# Fitting a helical minibinder to the loops of O-acetyl-ADP-ribose deacetylase

How can a helix grip a surface made mostly of loops? At this site on bacterial O-acetyl-ADP-ribose deacetylase, proline rings and other hydrophobic groups lie among hydroxyls, a histidine and exposed backbone. A binder has to cover the greasy parts while compensating the polar ones for any water it displaces.

The target sequence: MGSREKIEIVKGDITEMEVDAIVNAANTSLFLGSGVAGAIRKKGGDVIQAECDKLGPVPLGEAVVTGAGNLKAKYVIHAAGMHLGGSVSEDSLRKATKNSLLRAEEKGVKTIAFPAIGTGIGGFPVERCAEVMIDTVLEHLDGESSIEKVYFVLFDDAAFSVFKRYLDQKK

The starting minibinder, 69 residues long: DELDEIIRRLEELIERIRPRNRQFAIKLEAALDDSRYYRDNGGASDEEYRRIFLRMARRIIARAERELQ

Structure prediction before any mutation:
Amino acid sequence: MGSREKIEIVKGDITEMEVDAIVNAANTSLFLGSGVAGAIRKKGGDVIQAECDKLGPVPLGEAVVTGAGNLKAKYVIHAAGMHLGGSVSEDSLRKATKNSLLRAEEKGVKTIAFPAIGTGIGGFPVERCAEVMIDTVLEHLDGESSIEKVYFVLFDDAAFSVFKRYLDQKK
Amino acid sequence: DELDEIIRRLEELIERIRPRNRQFAIKLEAALDDSRYYRDNGGASDEEYRRIFLRMARRIIARAERELQ
Repeated sequence: MGSREKIEIVKGDITEMEVDAIVNAANTSLFLGSGVAGAIRKKGGDVIQAECDKLGPVPLGEAVVTGAGNLKAKYVIHAAGMHLGGSVSEDSLRKATKNSLLRAEEKGVKTIAFPAIGTGIGGFPVERCAEVMIDTVLEHLDGESSIEKVYFVLFDDAAFSVFKRYLDQKK
Repeated sequence: DELDEIIRRLEELIERIRPRNRQFAIKLEAALDDSRYYRDNGGASDEEYRRIFLRMARRIIARAERELQ
């Protein structure tokens, strides 16, 4: 099975995914504020923030792992691609995506779900987000990896269409 | 101002903590990078996020000071 075939674009709520790990669009303070992070805190419970408080702050572009509380996933991987209240850059997004994959490998994660990191109110362009994240995942999967399936879970139709279109262009 | 004082204090604490606790020094360095980001970019224009950040920065500084006692 080629690397592209391991990637699936899904429209839905990432907090409902029944996978080994979901990725949080985190900040370097590891404060679960709004967007994906807020939904993770709301549905997974305050225990996730409590674990984050012990782990943070973290360097920009890092990723760290917590339990998933009441979520269906086993783990939450917090991809710290931005400062609290800030936005991602291409570089920080690439690093946070790669580091999330590395944390997943360390935990023996077989199935992982990503959101579109940085495209919320912070405003990183969704087209560029898709390019950076999908390319990073493909590059990782082309090497030695125990990951069997990568989902990109997009909440709205526009983001879904952008990610789906970009993935369809890959060979 | 408060961000300038936080930055100066973090710079001093990192020098003293790094030989004693490298993992904690990494957290202090991340806090320093955040502080410089906010100073240089006006970053936490959201007053709630600025308040949250400053609280976290003060707590990590206090923890570092306790470790050096």

Every structure and outcome described here was computed, and none was measured in an experiment.

On the binder's second helix, Ile26 lay against target Pro59, Ala30 against Pro57, Val58 and Pro59, and Tyr37 against His83. Binder Lys27 hydrogen-bonded to the backbone of target Lys54, and binder Asp34 to target Thr28 and His83. From the third helix, Tyr49 covered target Leu84 and Gly85, while Ile52, Met56 and Ile60 met target Phe31, Ser29 and Pro57, respectively.

All mutations were in the binder. Each mutant was built on and compared with the reference, meaning the best design so far, which was initially the starting design.

## Asp33→Trp

Asp33→Trp, on the second helix, was strongly disfavored by the calculation. The aspartate had only grazed target His83, and with tryptophan the binder could not be placed reliably. The bulky indole may have been hard to accommodate, although there was no trustworthy structure to confirm this.

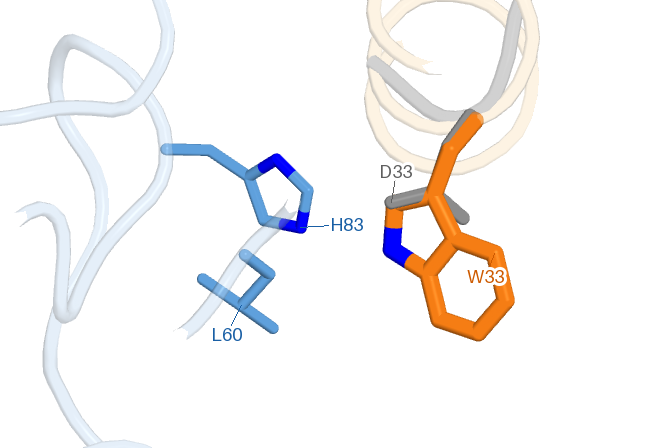
Asp33→Trp laid onto the reference pose near target Leu60 and His83, with the old side chain gray, the new one orange and target residues blue. Throughout, dashed lines are the polar contacts of just the one model drawn; the text follows the consensus of the predictions, so the two can differ.

## Ala30→Val and Asp33→Glu

With Ala30→Val and Asp33→Glu, predicted affinity was lower. Valine still covered target Pro57, Val58 and Pro59, but glutamate found no lasting partner, and binder Ile26 came away from Pro59. Extra bulk might have nudged the helix, though neither mutation could be singled out.

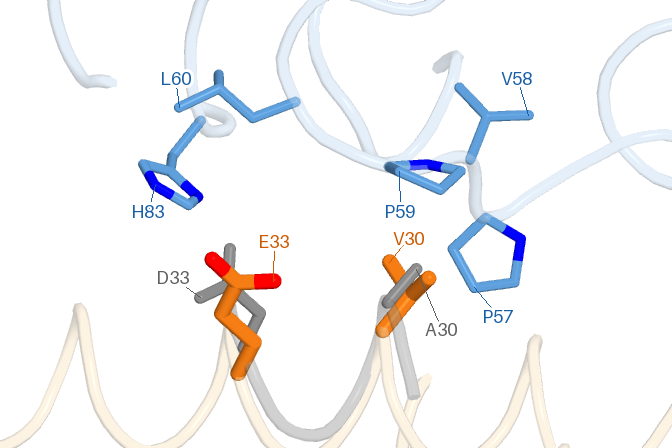
Ala30→Val and Asp33→Glu beside target Pro57, Val58, Pro59, Leu60 and His83.

## Tyr37→Glu and Tyr49→Gln

Tyr37→Glu with Tyr49→Gln produced a large predicted loss. Glutamate remained against target His83, whereas glutamine only skimmed target Leu84 and Gly85. Trading both broad rings for flexible polar chains plausibly left this loop less well covered.

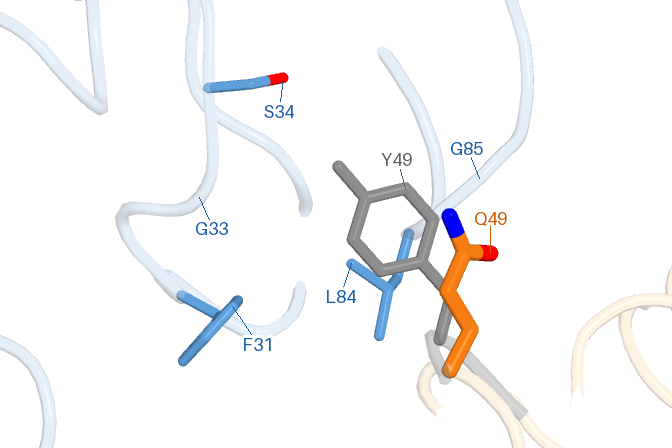
Tyr49→Gln near target Phe31, Leu84 and Gly85.

## Asp34→Asn and Tyr37→Glu

When Asp34→Asn was paired with Tyr37→Glu, the modelled interface deteriorated sharply. Asparagine preserved the hydrogen bonds to target Thr28 and His83, and glutamate rested on His83 as tyrosine had. A negative charge had moved one turn along the helix, but the contacts did not explain the loss.

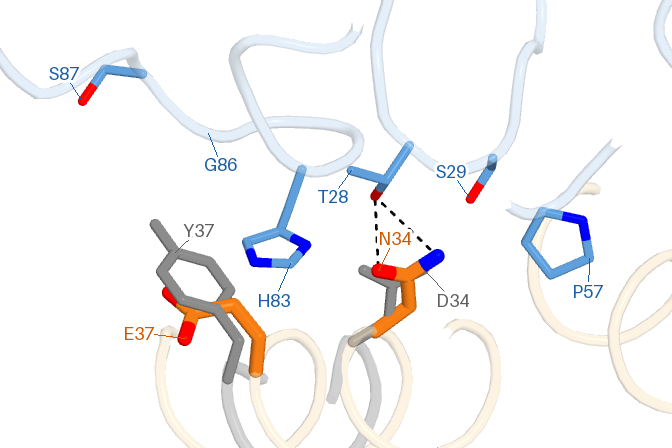
Asp34→Asn and Tyr37→Glu with target Thr28, Ser29 and His83.

## Asp33→Glu

Asp33→Glu alone was expected to reduce affinity. It kept the charge and added a methylene, turning a glancing contact with target His83 into real packing. More contact was therefore no guarantee of improvement, perhaps because a longer acid costs more to immobilize and strip of water.

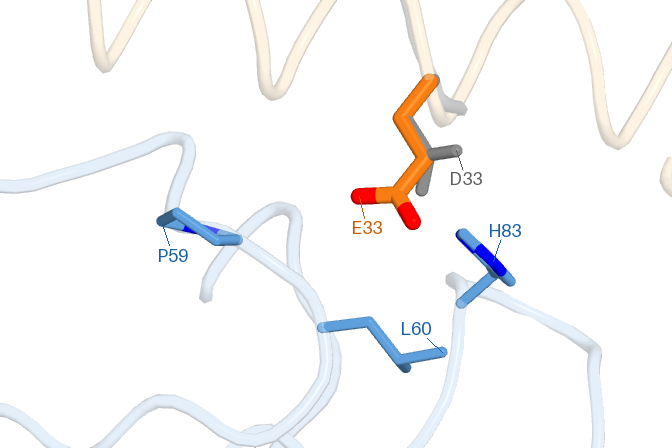
Asp33→Glu beside target Pro59, Leu60 and His83.

## Ala31→Gly

Ala31→Gly left predicted affinity about the same, and the reference was retained. Both residues merely brushed target Pro57 from the second helix. Elsewhere, binder Asp34 gained a hydrogen bond to target Ser29 and binder Arg59 formed a salt bridge with target Asp53, while binder Lys27 released the backbone of target Lys54. These shifts, together with glycine's low helix propensity, may have roughly cancelled.

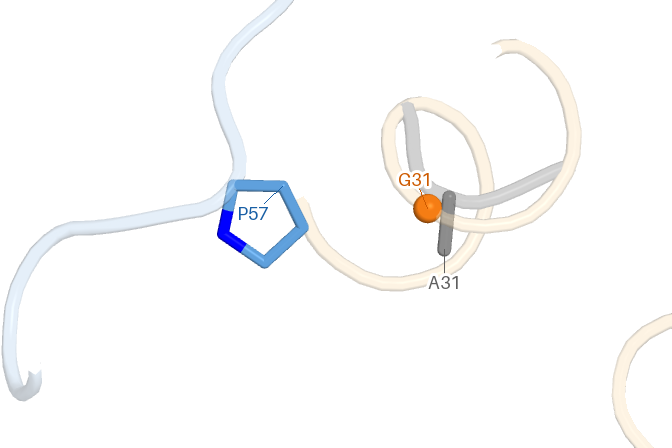
Ala31→Gly next to target Pro57.

## Tyr37→Gly and Phe53→Val

The calculation was essentially indifferent to Tyr37→Gly with Phe53→Val, and neither was kept. Glycine hardly reached target His83, but valine, on the third helix, settled against target Leu84, which phenylalanine had only grazed. Binder Asp33 now leaned on His83, hydrogen-bonded to it through its own backbone, and also bonded to the backbone of target Leu60.

In exchange, binder Ile26 left target Pro59, and the hydrogen bonds from binder Lys27 and Asp34 to target Lys54 and His83, respectively, disappeared. Rearrangement seemed to have compensated for the missing tyrosine.

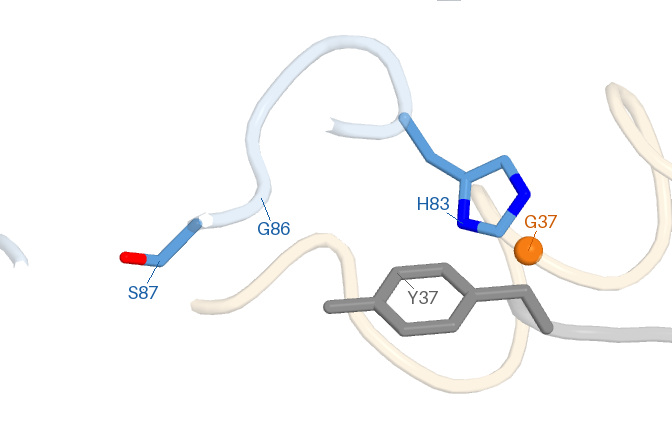
Tyr37→Gly near target His83, Gly86 and Ser87.

## Tyr38→Leu and Tyr49→Gln

Tyr38→Leu and Tyr49→Gln brought no clear predicted gain or loss, so the reference stood. Neither residue at binder position 38, on the second helix, engaged the target consistently. Glutamine held target Leu84 but not Gly85, and binder Asp34 added a hydrogen bond to target Ser29. In this combination, the ring at position 49 appeared dispensable.

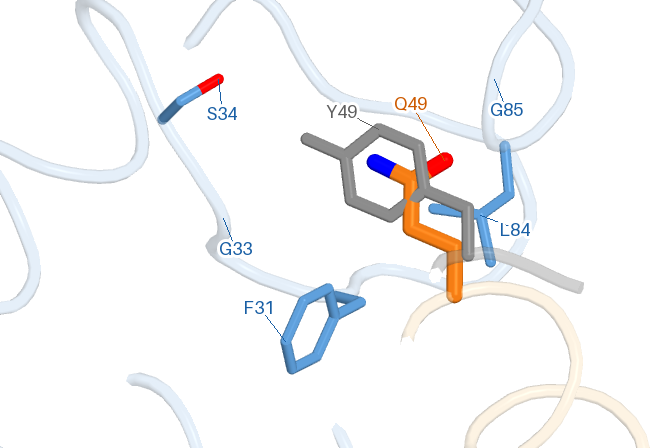
Tyr49→Gln with target Phe31, Leu84 and Gly85.

## Ile60→Lys

After Ile60→Lys, predicted affinity was much lower. Lysine maintained the packing against target Pro57 and even added a hydrogen bond to the backbone of target Gly56. A branched hydrocarbon suits a proline ring, and the new bond probably could not repay the cost of partly burying a charge.

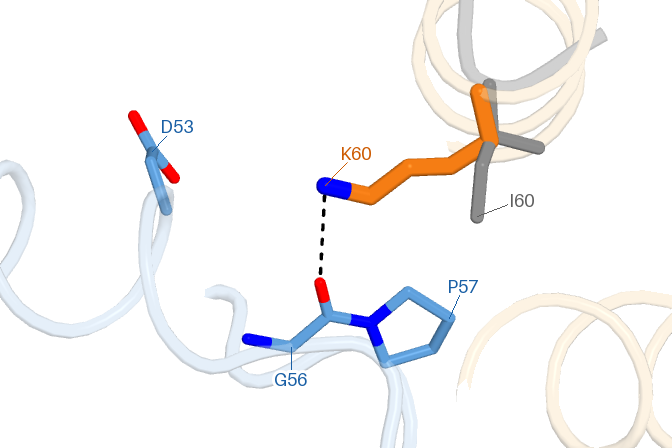
Ile60→Lys beside target Asp53, Gly56 and Pro57.

## Lys27→Met and Ile52→Met

The mutant carrying Lys27→Met and Ile52→Met was disfavored by the calculation. Lacking lysine's amine, Met27 lay against target Gly56 instead of bonding to the Lys54 backbone, while Met52 still met target Phe31. Binder Met56 shifted from target Ser29 to Pro57, binder Asp34 bonded to Ser29, and binder Tyr49 left target Gly85. The missing backbone bond may have mattered, but it was not isolated from these other changes.

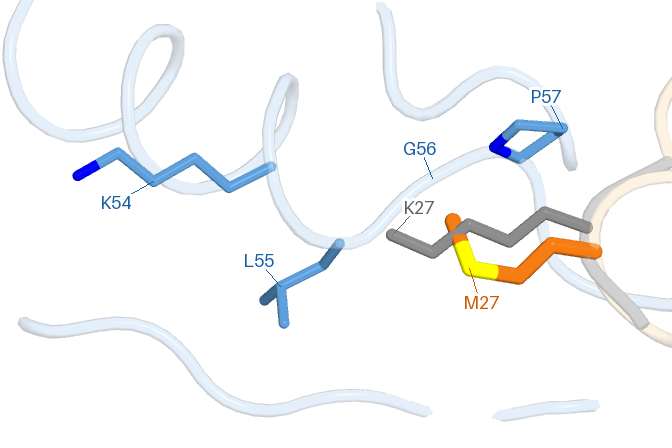
Lys27→Met near target Lys54, Leu55, Gly56 and Pro57.

## Ile26→Met and Tyr49→Gln

Ile26→Met with Tyr49→Gln gave a predicted loss. Methionine did not reproduce isoleucine's hold on target Pro59. As before, glutamine kept only target Leu84, and binder Asp34 bonded to target Ser29. Since Tyr49→Gln had been tolerated alongside Tyr38→Leu, the lost proline contact was a plausible but unproven cause.

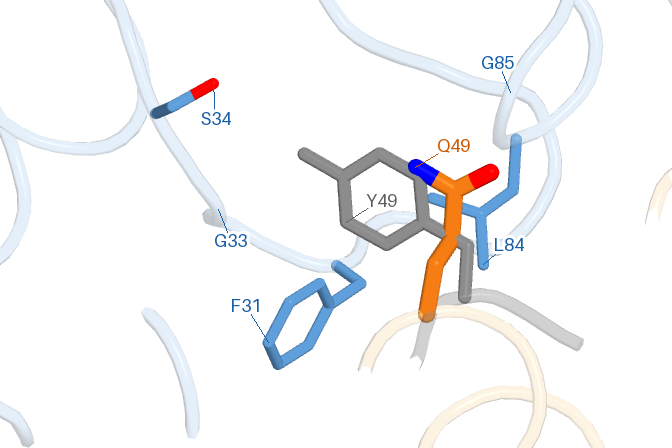
Tyr49→Gln alongside target Phe31, Leu84 and Gly85.

## Asp33→Ile and Phe53→Leu

With Asp33→Ile and Phe53→Leu, the modelled interface deteriorated. Like their predecessors, the new side chains scarcely reached target His83 and Leu84, respectively, and binder Asp34 gained a hydrogen bond to target Ser29. Nothing in these contacts accounted for the decline.

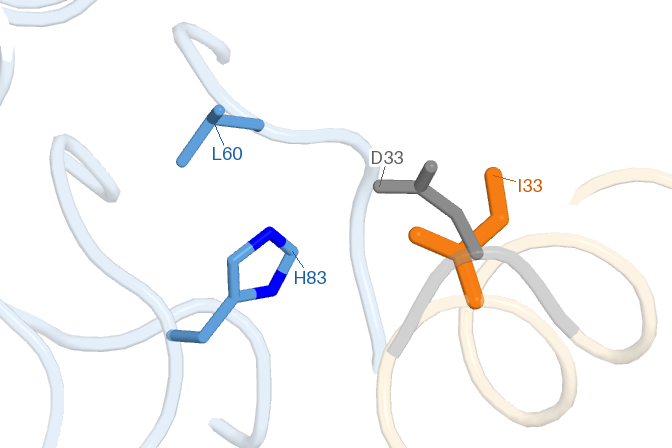
Asp33→Ile beside target Leu60 and His83.

## Lys27→Phe

Lys27→Phe was expected to reduce affinity greatly. Lysine had donated a hydrogen bond to the backbone of target Lys54, which a phenyl ring cannot do, and no dependable binding arrangement emerged. Together with the methionine mutant, this suggested that the position suited a flexible polar side chain.

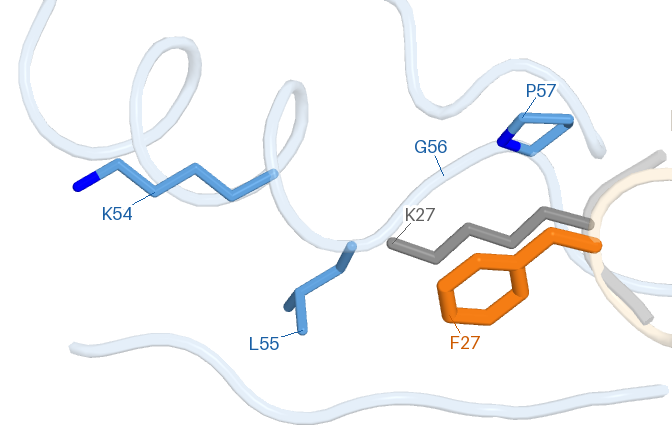
Lys27→Phe with target Lys54, Leu55, Gly56 and Pro57.

## Asp34→Phe and Tyr37→Thr

Asp34→Phe and Tyr37→Thr were heavily disfavored by the calculation. The binder's position became too uncertain for new contacts to be read. Phenylalanine could not supply aspartate's hydrogen bonds to target Thr28 and His83, and threonine offered less surface than tyrosine, so either might have contributed.

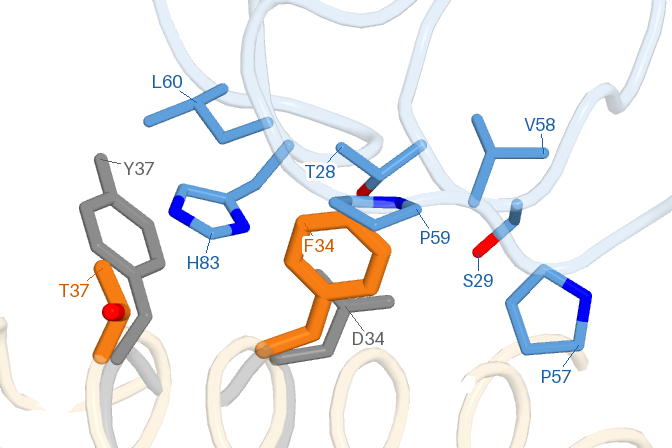
Asp34→Phe and Tyr37→Thr laid onto the reference pose, near target Thr28, Ser29 and His83.

## Tyr37→His

Tyr37→His lowered predicted affinity. The new ring still rested on target His83, so the contacts alone gave no explanation. Possibly the smaller, more polar imidazole was a poorer partner for that histidine.

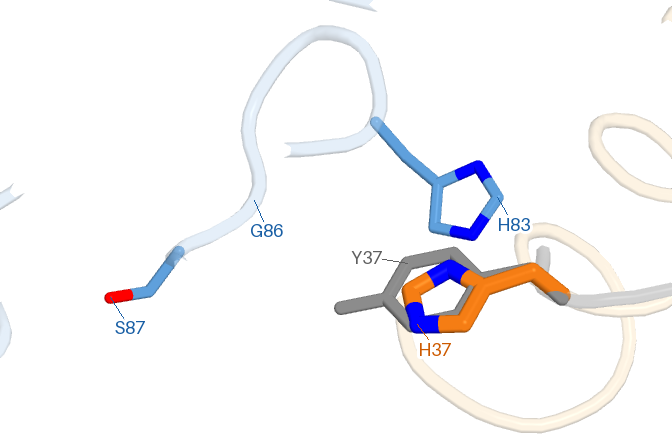
Tyr37→His beside target His83, Gly86 and Ser87.

## Ala30→Ile and Asp34→Gly

Combining Ala30→Ile with Asp34→Gly led to a large predicted loss. Isoleucine stayed on target Pro57, Val58 and Pro59, but glycine gave up the hydrogen bonds to target Thr28 and His83. Binder Lys27 switched from the backbone of target Lys54 to that of Pro57, binder Ile26 left Pro59, and binder Ala44 reached target Gly85. The pattern suggested a helix displaced by added bulk, a missing polar anchor, or both.

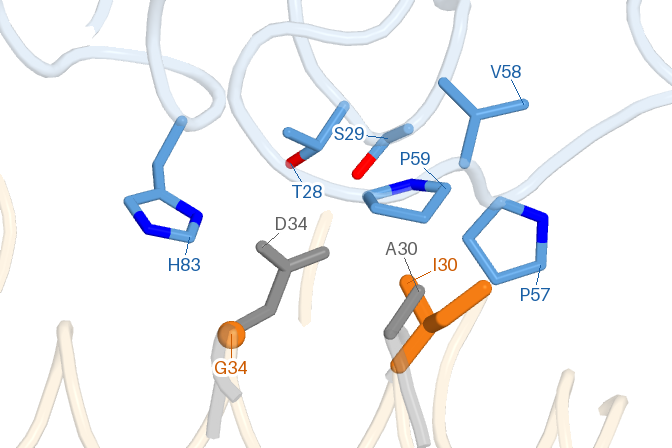
Ala30→Ile and Asp34→Gly with target Thr28, Pro57, Val58, Pro59 and His83.

## Met56→Gln

Met56→Gln was expected to enhance affinity, and this mutant became the reference. Methionine had simply leaned on target Ser29 from the third helix. Glutamine retained that contact, hydrogen-bonded to both the serine's side chain and its backbone, and also lay against target Pro57. An amide of similar reach apparently satisfied polar groups that the thioether had only covered.

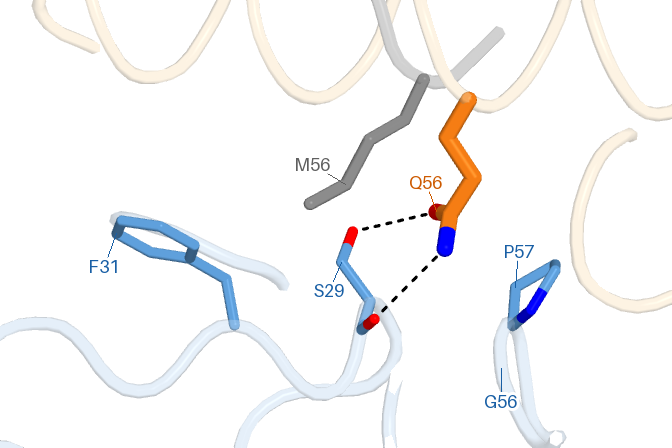
Met56→Gln near target Ser29, Phe31, Gly56 and Pro57.

## Asp34→Asn and Tyr38→Leu

When Asp34→Asn and Tyr38→Leu were added to the Gln56 reference, the modelled interface improved, and both were carried forward. Asparagine kept the hydrogen bond to target Thr28 and exchanged His83 for Ser29, while binder Asp33 took up a bond to His83 and binder Phe53 settled against target Leu84. Leucine forfeited a bond to the Leu84 backbone that Tyr38 had made in this reference, and binder Lys27 let go of target Lys54.

An amide, able to donate and accept, may have suited the polar network around Gln56. However, each mutation had appeared earlier with another partner and no benefit, and neither was tested alone, so the credit belonged to the pair in this background.

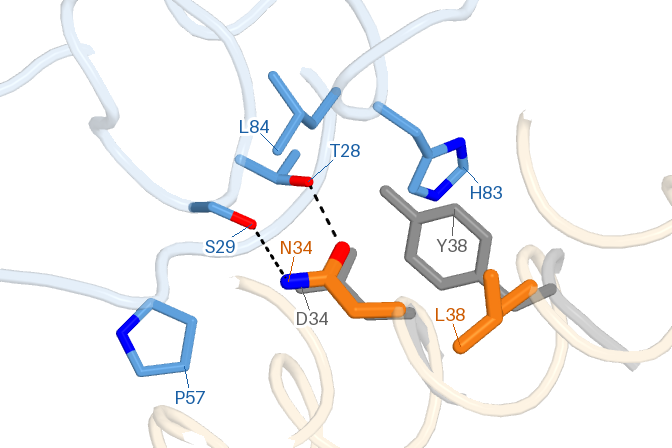
Asp34→Asn and Tyr38→Leu beside target Thr28, Ser29, His83 and Leu84.

## Tyr37→Glu

Tyr37→Glu, made alone on the updated reference, gave a predicted loss and was not kept. Glutamate still lay against target His83, and binder Lys27 regained the backbone of target Lys54, so the contacts offered no clear cause. A carboxylate may have been costly to desolvate there, or repelled by binder Asp33 one turn away. This mutation could therefore have contributed to the earlier losses in which it appeared.

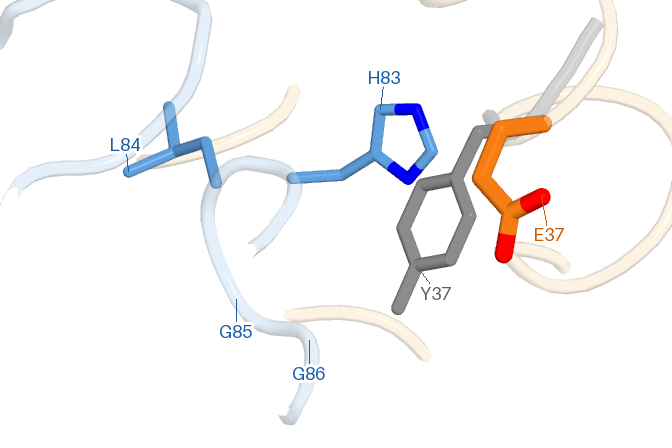
Tyr37→Glu near target His83, Leu84, Gly85 and Gly86.

## Asp34→Asn, Tyr38→Leu and Met56→Gln together

The best design overall carried Asp34→Asn, Tyr38→Leu and Met56→Gln. The calculation favored it strongly over the start, and its interface was predicted with confidence.

Its sequence: DELDEIIRRLEELIERIRPRNRQFAIKLEAALDNSRYLRDNGGASDEEYRRIFLRQARRIIARAERELQ

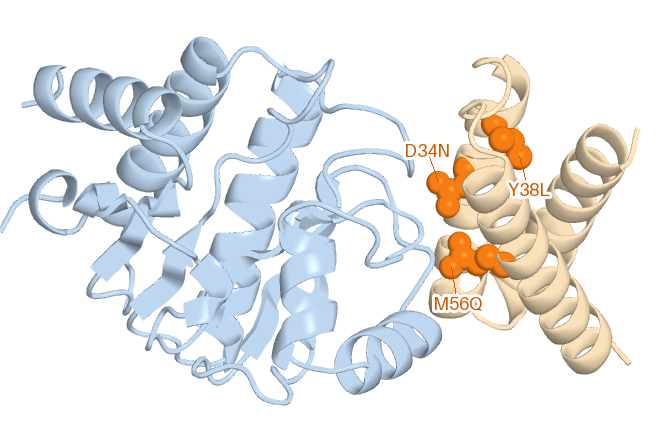
The final complex, with the target pale blue, the binder pale orange and the side chains that differ from the start as orange spheres.

So what did this target want from a binder? At target Thr28 and Ser29, the predictions favored hydrogen-bonding amides: most clearly binder Gln56, and then Asn34 accompanied by Leu38. Over target Pro57 to Pro59, they favored keeping the binder's nonpolar Ile26, Ile60 and small Ala30. Beside these, they preferred a flexible donor, binder Lys27, which in the end bonded to the backbone of target Leu55.

At target His83, the preferred binder partners were the short Asp33 and the aromatic Tyr37, although glycine at 37 was tolerated together with Val53. Binder Tyr49, Ile52 and Phe53 gathered around target Leu84, with Ile52 also covering Phe31, but the evidence for those exact side chains was weaker.

The predictions argued against enlarging binder position 33, placing phenylalanine at 27, glutamate or histidine at 37, or lysine at 60. Paired mutations also cautioned against bulk at 30 and against removing the polar side chain at 34. Overall, they favored hydrogen-bonding groups facing the target's hydroxyls and uncharged hydrocarbon over its prolines.